Interviewer: The starting design is a nanobody of 115 residues, and its target is a C_GCAxxG_C_C family protein from Bacteroidota.

The target sequence is: MKKSEIAKEKFQCFNCCQSVLLPFSEESGLPEKTALLLAFGFGGGMGRGATCGAVTGAYMVLGLKNTPVASIPEAKAKIKATVKEFNRKFIEKHGSLVCRELIGYDLSIPEEAEKASEADVFNTICPILVASSVEIIESEF

The starting binder is: QLQLVESGGGLVQAGGSMRLSCAASRNSDILSMGWHRQAPGKQRELVAKIAGDNIYYADSVKGRFTISRDNTKNTVYLQMNSLKVEDTAVYYCAALDKKSSKMYWGQGTQVTVSS

Predicted starting complex, target first:
Amino acid sequence: MKKSEIAKEKFQCFNCCQSVLLPFSEESGLPEKTALLLAFGFGGGMGRGATCGAVTGAYMVLGLKNTPVASIPEAKAKIKATVKEFNRKFIEKHGSLVCRELIGYDLSIPEEAEKASEADVFNTICPILVASSVEIIESEF
Amino acid sequence: QLQLVESGGGLVQAGGSMRLSCAASRNSDILSMGWHRQAPGKQRELVAKIAGDNIYYADSVKGRFTISRDNTKNTVYLQMNSLKVEDTAVYYCAALDKKSSKMYWGQGTQVTVSS
Repeated sequence: MKKSEIAKEKFQCFNCCQSVLLPFSEESGLPEKTALLLAFGFGGGMGRGATCGAVTGAYMVLGLKNTPVASIPEAKAKIKATVKEFNRKFIEKHGSLVCRELIGYDLSIPEEAEKASEADVFNTICPILVASSVEIIESEF
Repeated sequence: QLQLVESGGGLVQAGGSMRLSCAASRNSDILSMGWHRQAPGKQRELVAKIAGDNIYYADSVKGRFTISRDNTKNTVYLQMNSLKVEDTAVYYCAALDKKSSKMYWGQGTQVTVSS
């Protein structure tokens, strides 16, 4: 099963960030339970409708993939460039990195979260973003 | 395959108004429609979006731009008032298609605001 499909299945139970991270956790030496805990705070655009969890989950994966680095300065330079390129690809496909801009609702506002649920955002728009984030990681990095 | 055709655009003086329109090739299975823009040397940014019954505006255009949709014609409009030089950009129509799970983009229309 493709990692993008695994991520969509995980999204039925977990937030966007957890869902993007989990398909890569075992191969990166990160136990699944630890991955879930690390990513818990990033749902709903970090609780503020800010950076999409599918994007922050990708940052975690990209960091894990950057493991064999000679020094901290080199690791910092490499991840900065890698994140910049991921952001460019994601914006090119989806037009934004920000949860409320991507889905059209600010989930930190209770009335808008109810409207997003009634519009079925979590079964339509959000799974697309989760799958797309994983696909970008696999095809580009 | 979803096709998006923008119309409108052109040259306008600062303080002026302009209306963009975008027709989609089909009516069903579109999760959201909206407008993005890209100024020279900048990244594409969201301007306005309709997702379900919700309308979202970027802070830079709130109060000046109005997005609307005619579902019978599967068309989205962007009314741009009180235009500023910094609104100069290529404006792209965008639609998120449920069936293909992809965002589709129009070819873009140039909006130029002169001082």

How does one sit on the other?

Designer: Every structure and binding effect here is computed rather than measured. The binder lies across a mostly helical surface. Its Leu31 in CDR1, with Leu96 and Ser101 in CDR3, covers a largely nonpolar patch made of target Thr124, Ile125 and Ile128. Binder Met103 rests on target His94.

In CDR2, Lys49, Ala51 and Asn54 make hydrogen bonds along the target stretch from Glu101 to Tyr105, while binder Tyr56 lies against target Arg100 and Glu101. The framework joins in too, with His36 and Trp105 on target Gly95 and Leu46 on target Glu101. Each candidate is compared with the reference, meaning the best design so far.

Interviewer: Is this binder improved by mutating Leu31 to Met?

Designer: It appears not; predicted binding worsens. Leucine sits against target Thr124 and Ile125, whereas the methionine candidate has no reliable placement on the target. Both side chains are hydrophobic, so my inference is that the longer, more flexible one fills this patch less well. Leu31 stays.

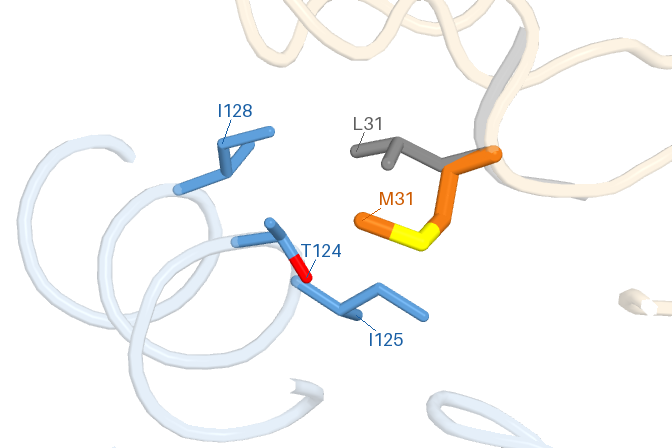
Binder Leu31 to Met, laid onto the earlier design's pose, with the old side chain gray, the new one orange and target Thr124, Ile125 and Ile128 blue. Here and below, any dashes link polar atoms that lie close in one sampled model; the description keeps to bonds found in a majority of the models.

Interviewer: What's the likely effect of Asp53 to Tyr?

Designer: Likely a large loss in predicted binding. This CDR2 aspartate only grazes target Tyr105, and with tyrosine in its place the binder's position becomes uncertain. A bulky ring might disturb the loop, but so faint a contact doesn't explain so large a loss. We keep Asp53.

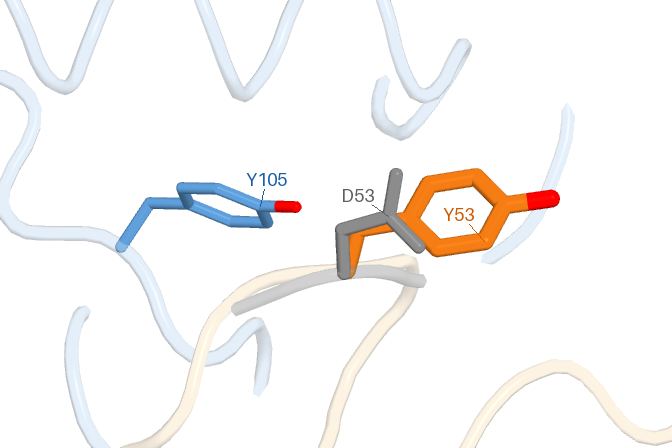
Binder Asp53 to Tyr, shown with target Tyr105.

Interviewer: Does Met103 to Trp sacrifice binding strength?

Designer: Yes, a great deal of predicted strength is lost. Methionine reaches from CDR3 to lie on target His94, and the tryptophan candidate finds no dependable binding arrangement. Methionine can bend to follow a surface, while a broad, rigid indole may not fit the space. The reference is unchanged.

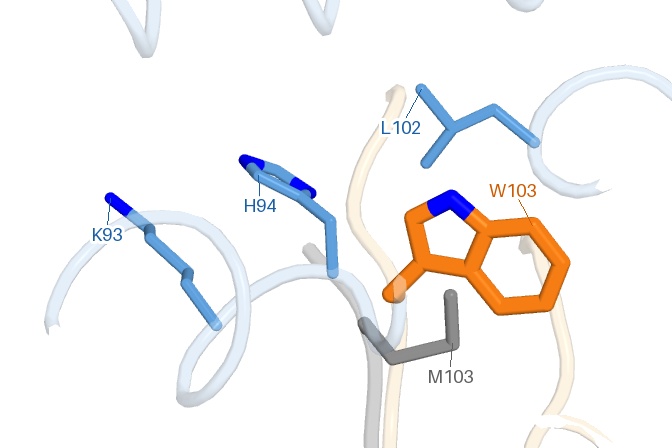
Binder Met103 to Trp, shown with target Lys93, His94 and Leu102.

Interviewer: If I drop Leu31 to Ile from the panel, would I miss a better binder?

Designer: No, drop it; computed binding declines sharply. Leucine's contact with target Thr124 and Ile125 gives way to a complex too uncertain to interpret. Isoleucine has the same atoms but branches closer to the backbone. Taken with the methionine result, that suggests the patch favors leucine's particular shape, and hydrophobicity alone is not enough.

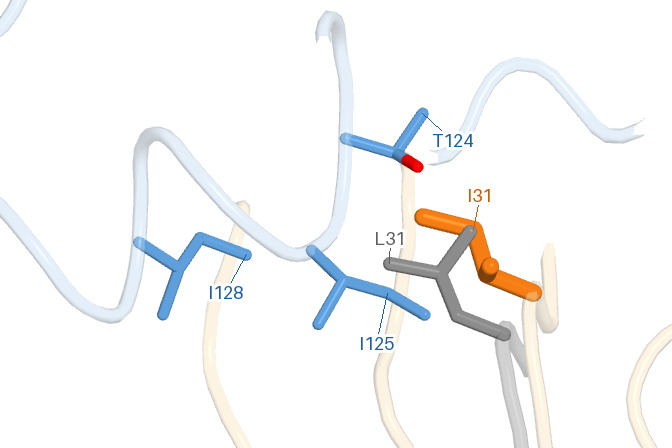
Binder Leu31 to Ile, shown with target Thr124, Ile125 and Ile128.

Interviewer: Does Met103 to Arg improve complementarity with the target?

Designer: No, binding is predicted to worsen. Methionine has its place on target His94, but I can't say with confidence where arginine goes. Its positive charge may be unwelcome near target Lys93. More generally, both arginine and tryptophan are bigger than methionine, so room may be limited. Met103 stays.

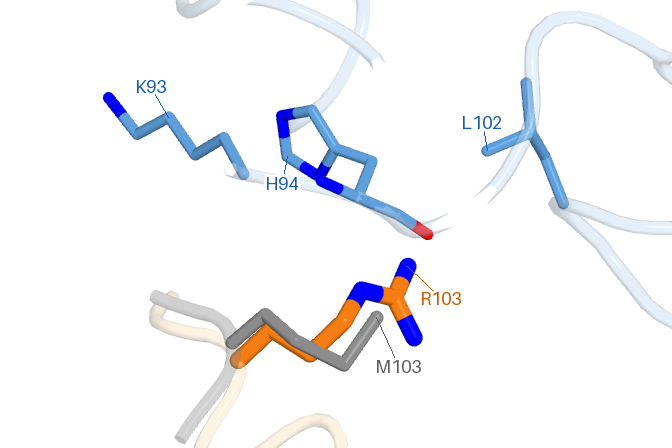
Binder Met103 to Arg, shown with target Lys93, His94 and Leu102.

Interviewer: Is the binder improved by Lys98 to Gln?

Designer: It appears not; modelled binding is far worse. This CDR3 lysine just brushes target Thr124, yet the glutamine candidate has no clear docking position. The mutation removes a positive charge and shortens the side chain, but the contacts don't reveal why that matters so much. We retain Lys98.

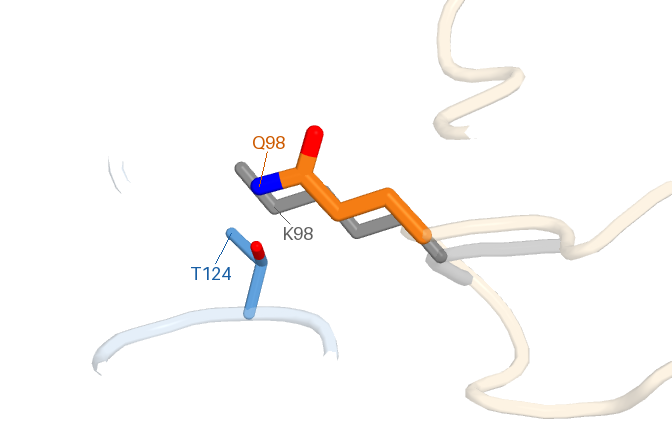
Binder Lys98 to Gln, shown with target Thr124.

Interviewer: What should I expect from Ser101 to Leu?

Designer: A large predicted loss, so the reference stands. The small CDR3 serine sits against target Ile128. Leucine would ordinarily be a reasonable partner for isoleucine, but no trustworthy complex emerges with it. The position may lack room for a branched side chain, or it may prefer a polar one.

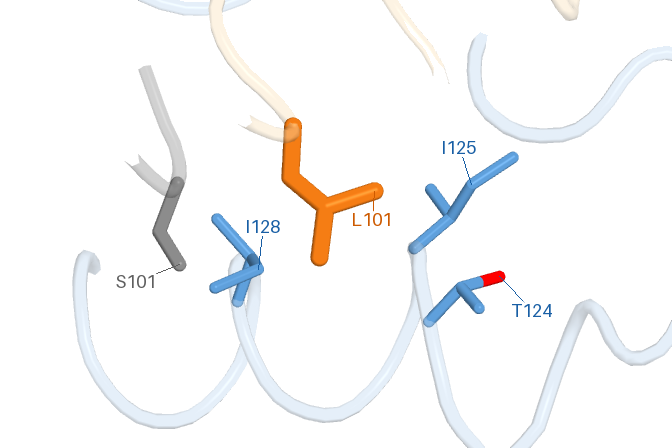
Binder Ser101 to Leu, shown with target Thr124, Ile125 and Ile128.

Interviewer: Does Ser101 to Gly cost any binding strength?

Designer: Yes, expected strength falls steeply, and the mutation is left behind. Glycine removes the side chain at the position that meets target Ile128, and the binder's placement is no longer reliable. Lost contact or a floppier CDR3 could be responsible. Either way, simply making room doesn't seem to help.

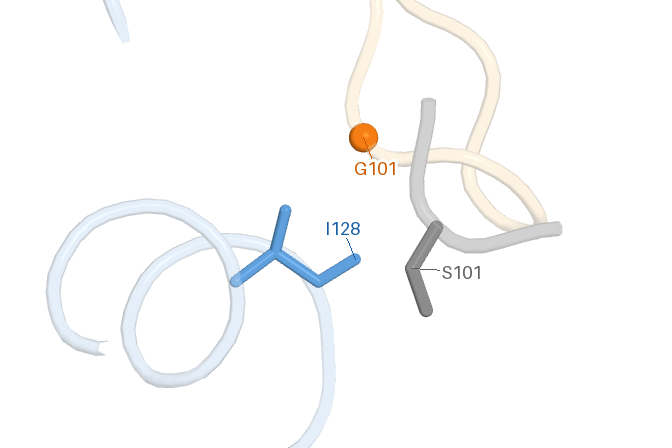
Binder Ser101 to Gly, shown with target Ile128.

Interviewer: Would leaving out Ser101 to Thr mean missing a better binder?

Designer: No, leave it out; it is predicted to bind far worse. Threonine keeps serine's hydroxyl and adds a methyl group, yet the complex becomes too doubtful to say whether the contact with target Ile128 survives. Branching beside the backbone may strain the loop. A hydroxyl by itself is apparently not sufficient.

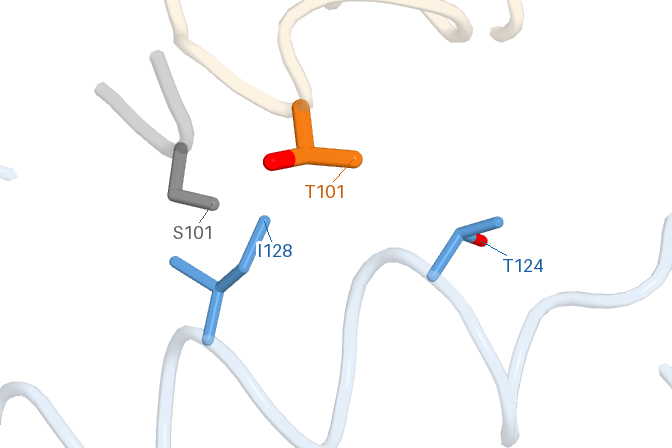
Binder Ser101 to Thr, shown with target Thr124 and Ile128.

Interviewer: Does Ser101 to Glu improve complementarity at the interface?

Designer: Yes, predicted binding improves greatly. The binder's new Glu101 still lies against target Ile128 and now forms a salt bridge with target Lys8. Other contacts appear in CDR2: binder Ala51 settles against target Tyr105, binder Asn54 hydrogen-bonds to target Lys115, and binder Tyr56 hydrogen-bonds to target Arg100.

I infer that glutamate's unbranched stem suits the isoleucine while its carboxylate reaches the lysine, a combination that serine, leucine, glycine and threonine cannot offer. This candidate becomes the reference.

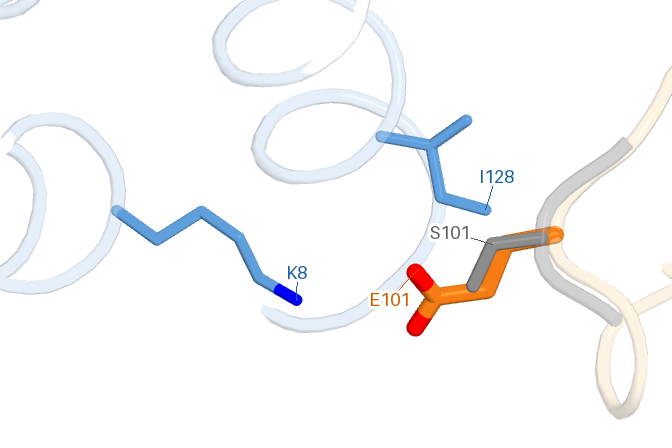
Binder Ser101 to Glu, shown with target Lys8 and Ile128.

Interviewer: Is that new reference improved by Ala51 to Val?

Designer: It appears so; computed binding is better. Like alanine, valine hydrogen-bonds through its backbone to target Tyr105 and nestles against that residue. Its extra methyl groups may fill the nonpolar space more snugly, though it gains no new partner to confirm that. The improvement comes even as binder Asn54 loses its hydrogen bond to target Lys115. The reference now carries both Val51 and Glu101.

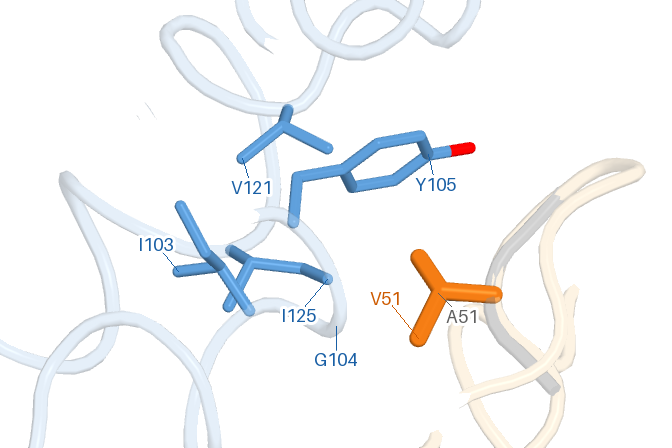
Binder Ala51 to Val, shown with target Ile103, Gly104, Tyr105, Val121 and Ile125.

Interviewer: What's the likely effect of Lys102 to Glu?

Designer: Likely no real change in predicted binding. This CDR3 lysine has no lasting contact with the target, and glutamate only skims target Lys93. Opposite charges can attract, but no salt bridge forms here, which may be why reversing the charge achieves so little. The reference keeps Lys102.

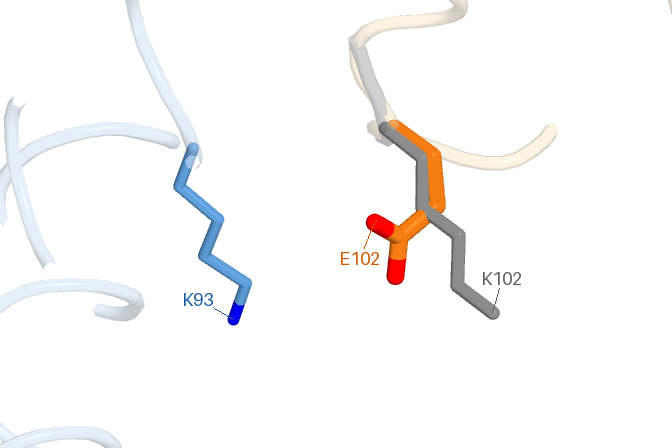
Binder Lys102 to Glu, shown with target Lys93.

Interviewer: Does Val51 to Met sacrifice binding strength?

Designer: Yes, the predicted loss is large. Methionine lies against target Ile103 and Gly104, giving up valine's backbone hydrogen bond and close fit with target Tyr105. Elsewhere, binder Leu31 comes away from target Ile125, and binder Tyr56 loses its hydrogen bond to target Arg100. The space seems to accept alanine and suit valine, while a longer chain shifts the surrounding interface. Val51 stays.

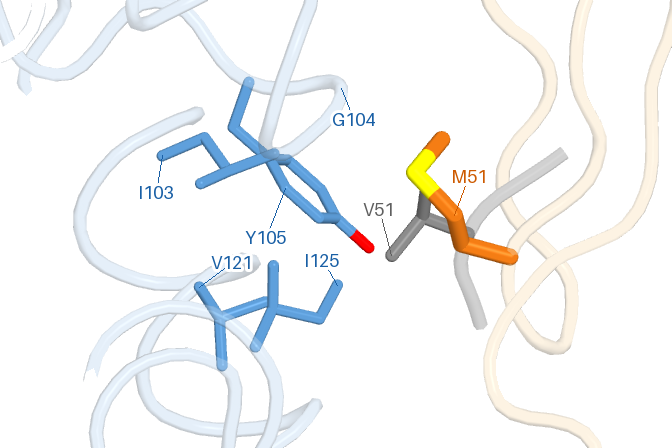
Binder Val51 to Met, shown with target Ile103, Gly104, Tyr105, Val121 and Ile125.

Interviewer: Suppose I drop Gly52 to Ser from the panel. Do I miss a better binder?

Designer: No, it is expected to bind about the same. This CDR2 glycine has only glancing contact with target Tyr105. Serine keeps that and also brushes target Ala119. There seems to be room for a small side chain, but little for it to grip, so Gly52 remains.

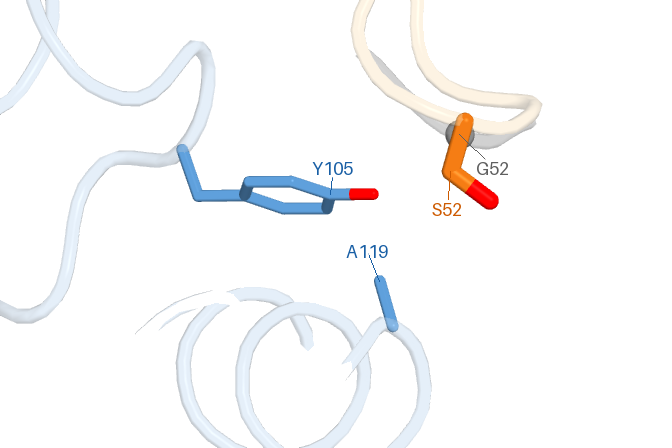
Binder Gly52 to Ser, shown with target Tyr105 and Ala119.

Interviewer: Does Asp53 to Thr make for a better match with the target?

Designer: No, modelled binding is essentially unchanged. Aspartate and threonine each make only marginal contact with target Tyr105. The negative charge therefore looks dispensable, and tyrosine's earlier loss more plausibly comes from its bulk. Asp53 stays in the reference.

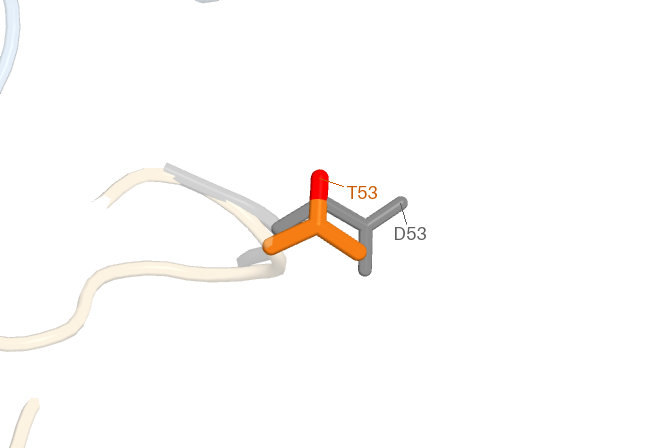
Binder Asp53 to Thr, with no target residue close enough to be drawn.

Interviewer: Is the binder improved by Lys49 to His?

Designer: It appears not; predicted binding weakens. This CDR2 lysine hydrogen-bonds to the backbone of target Glu101 and Leu102. Histidine keeps the bond to target Glu101 but loses the one to Leu102. Binder Val51 gains contact with target Ile103 and Gly104, apparently without making up the difference. Lysine's long reach and terminal ammonium group probably serve neighboring backbone carbonyls better than a short, rigid ring does. Lys49 stays.

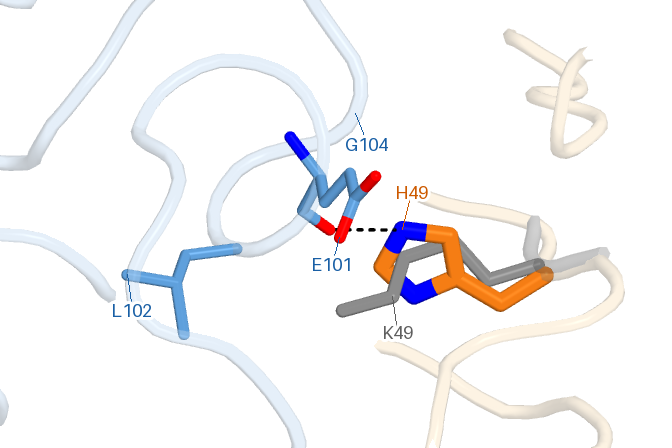
Binder Lys49 to His, shown with target Glu101, Leu102 and Gly104.

Interviewer: Which design comes out best overall?

Designer: The one carrying Ser101 to Glu and Ala51 to Val. Its predicted binding is far better than the starting design's, and its interface is modelled with confidence.

Its sequence is: QLQLVESGGGLVQAGGSMRLSCAASRNSDILSMGWHRQAPGKQRELVAKIVGDNIYYADSVKGRFTISRDNTKNTVYLQMNSLKVEDTAVYYCAALDKKSEKMYWGQGTQVTVSS

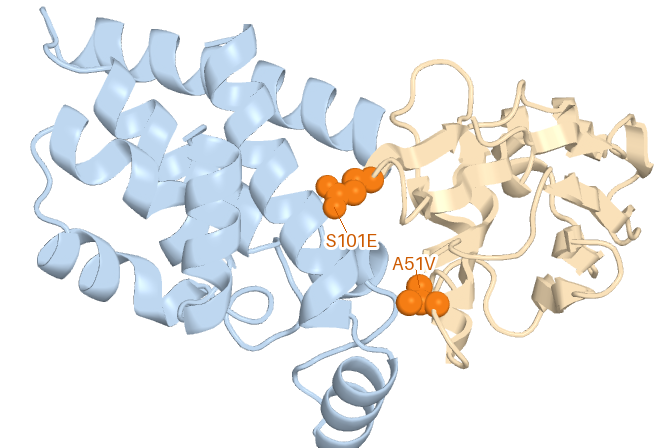
The whole final complex, with the target pale blue, the binder pale orange and the changed binder side chains, Val51 and Glu101, as orange spheres.

Interviewer: So what does this target want from a binder?

Designer: The predictions most clearly favor glutamate at binder position 101, where it can lie along target Ile128 and pair with target Lys8. At binder position 51 they favor a compact hydrophobic residue, valine over alanine, that preserves the backbone hydrogen bond to target Tyr105. They also favor keeping binder Lys49 for the backbone of target Glu101 and Leu102, binder Leu31 for target Thr124 and Ile125, and the flexible binder Met103 for target His94. Binder Lys98 is preferred to glutamine, for reasons that remain unclear.

Binder His36, Leu46, Asn54, Tyr56, Leu96 and Trp105 complete the interface, though no candidate tests alternatives there. At the binder's margins, serine at 52, threonine at 53 and glutamate at 102 are tolerated without predicted gain.

The predictions argue against larger residues such as methionine at binder position 51, tyrosine at 53, and tryptophan or arginine at 103. They also disfavor histidine at 49, methionine or isoleucine at 31, and leucine, glycine or threonine at 101. On this surface, even a chemically similar replacement can be costly when its length or branching differs.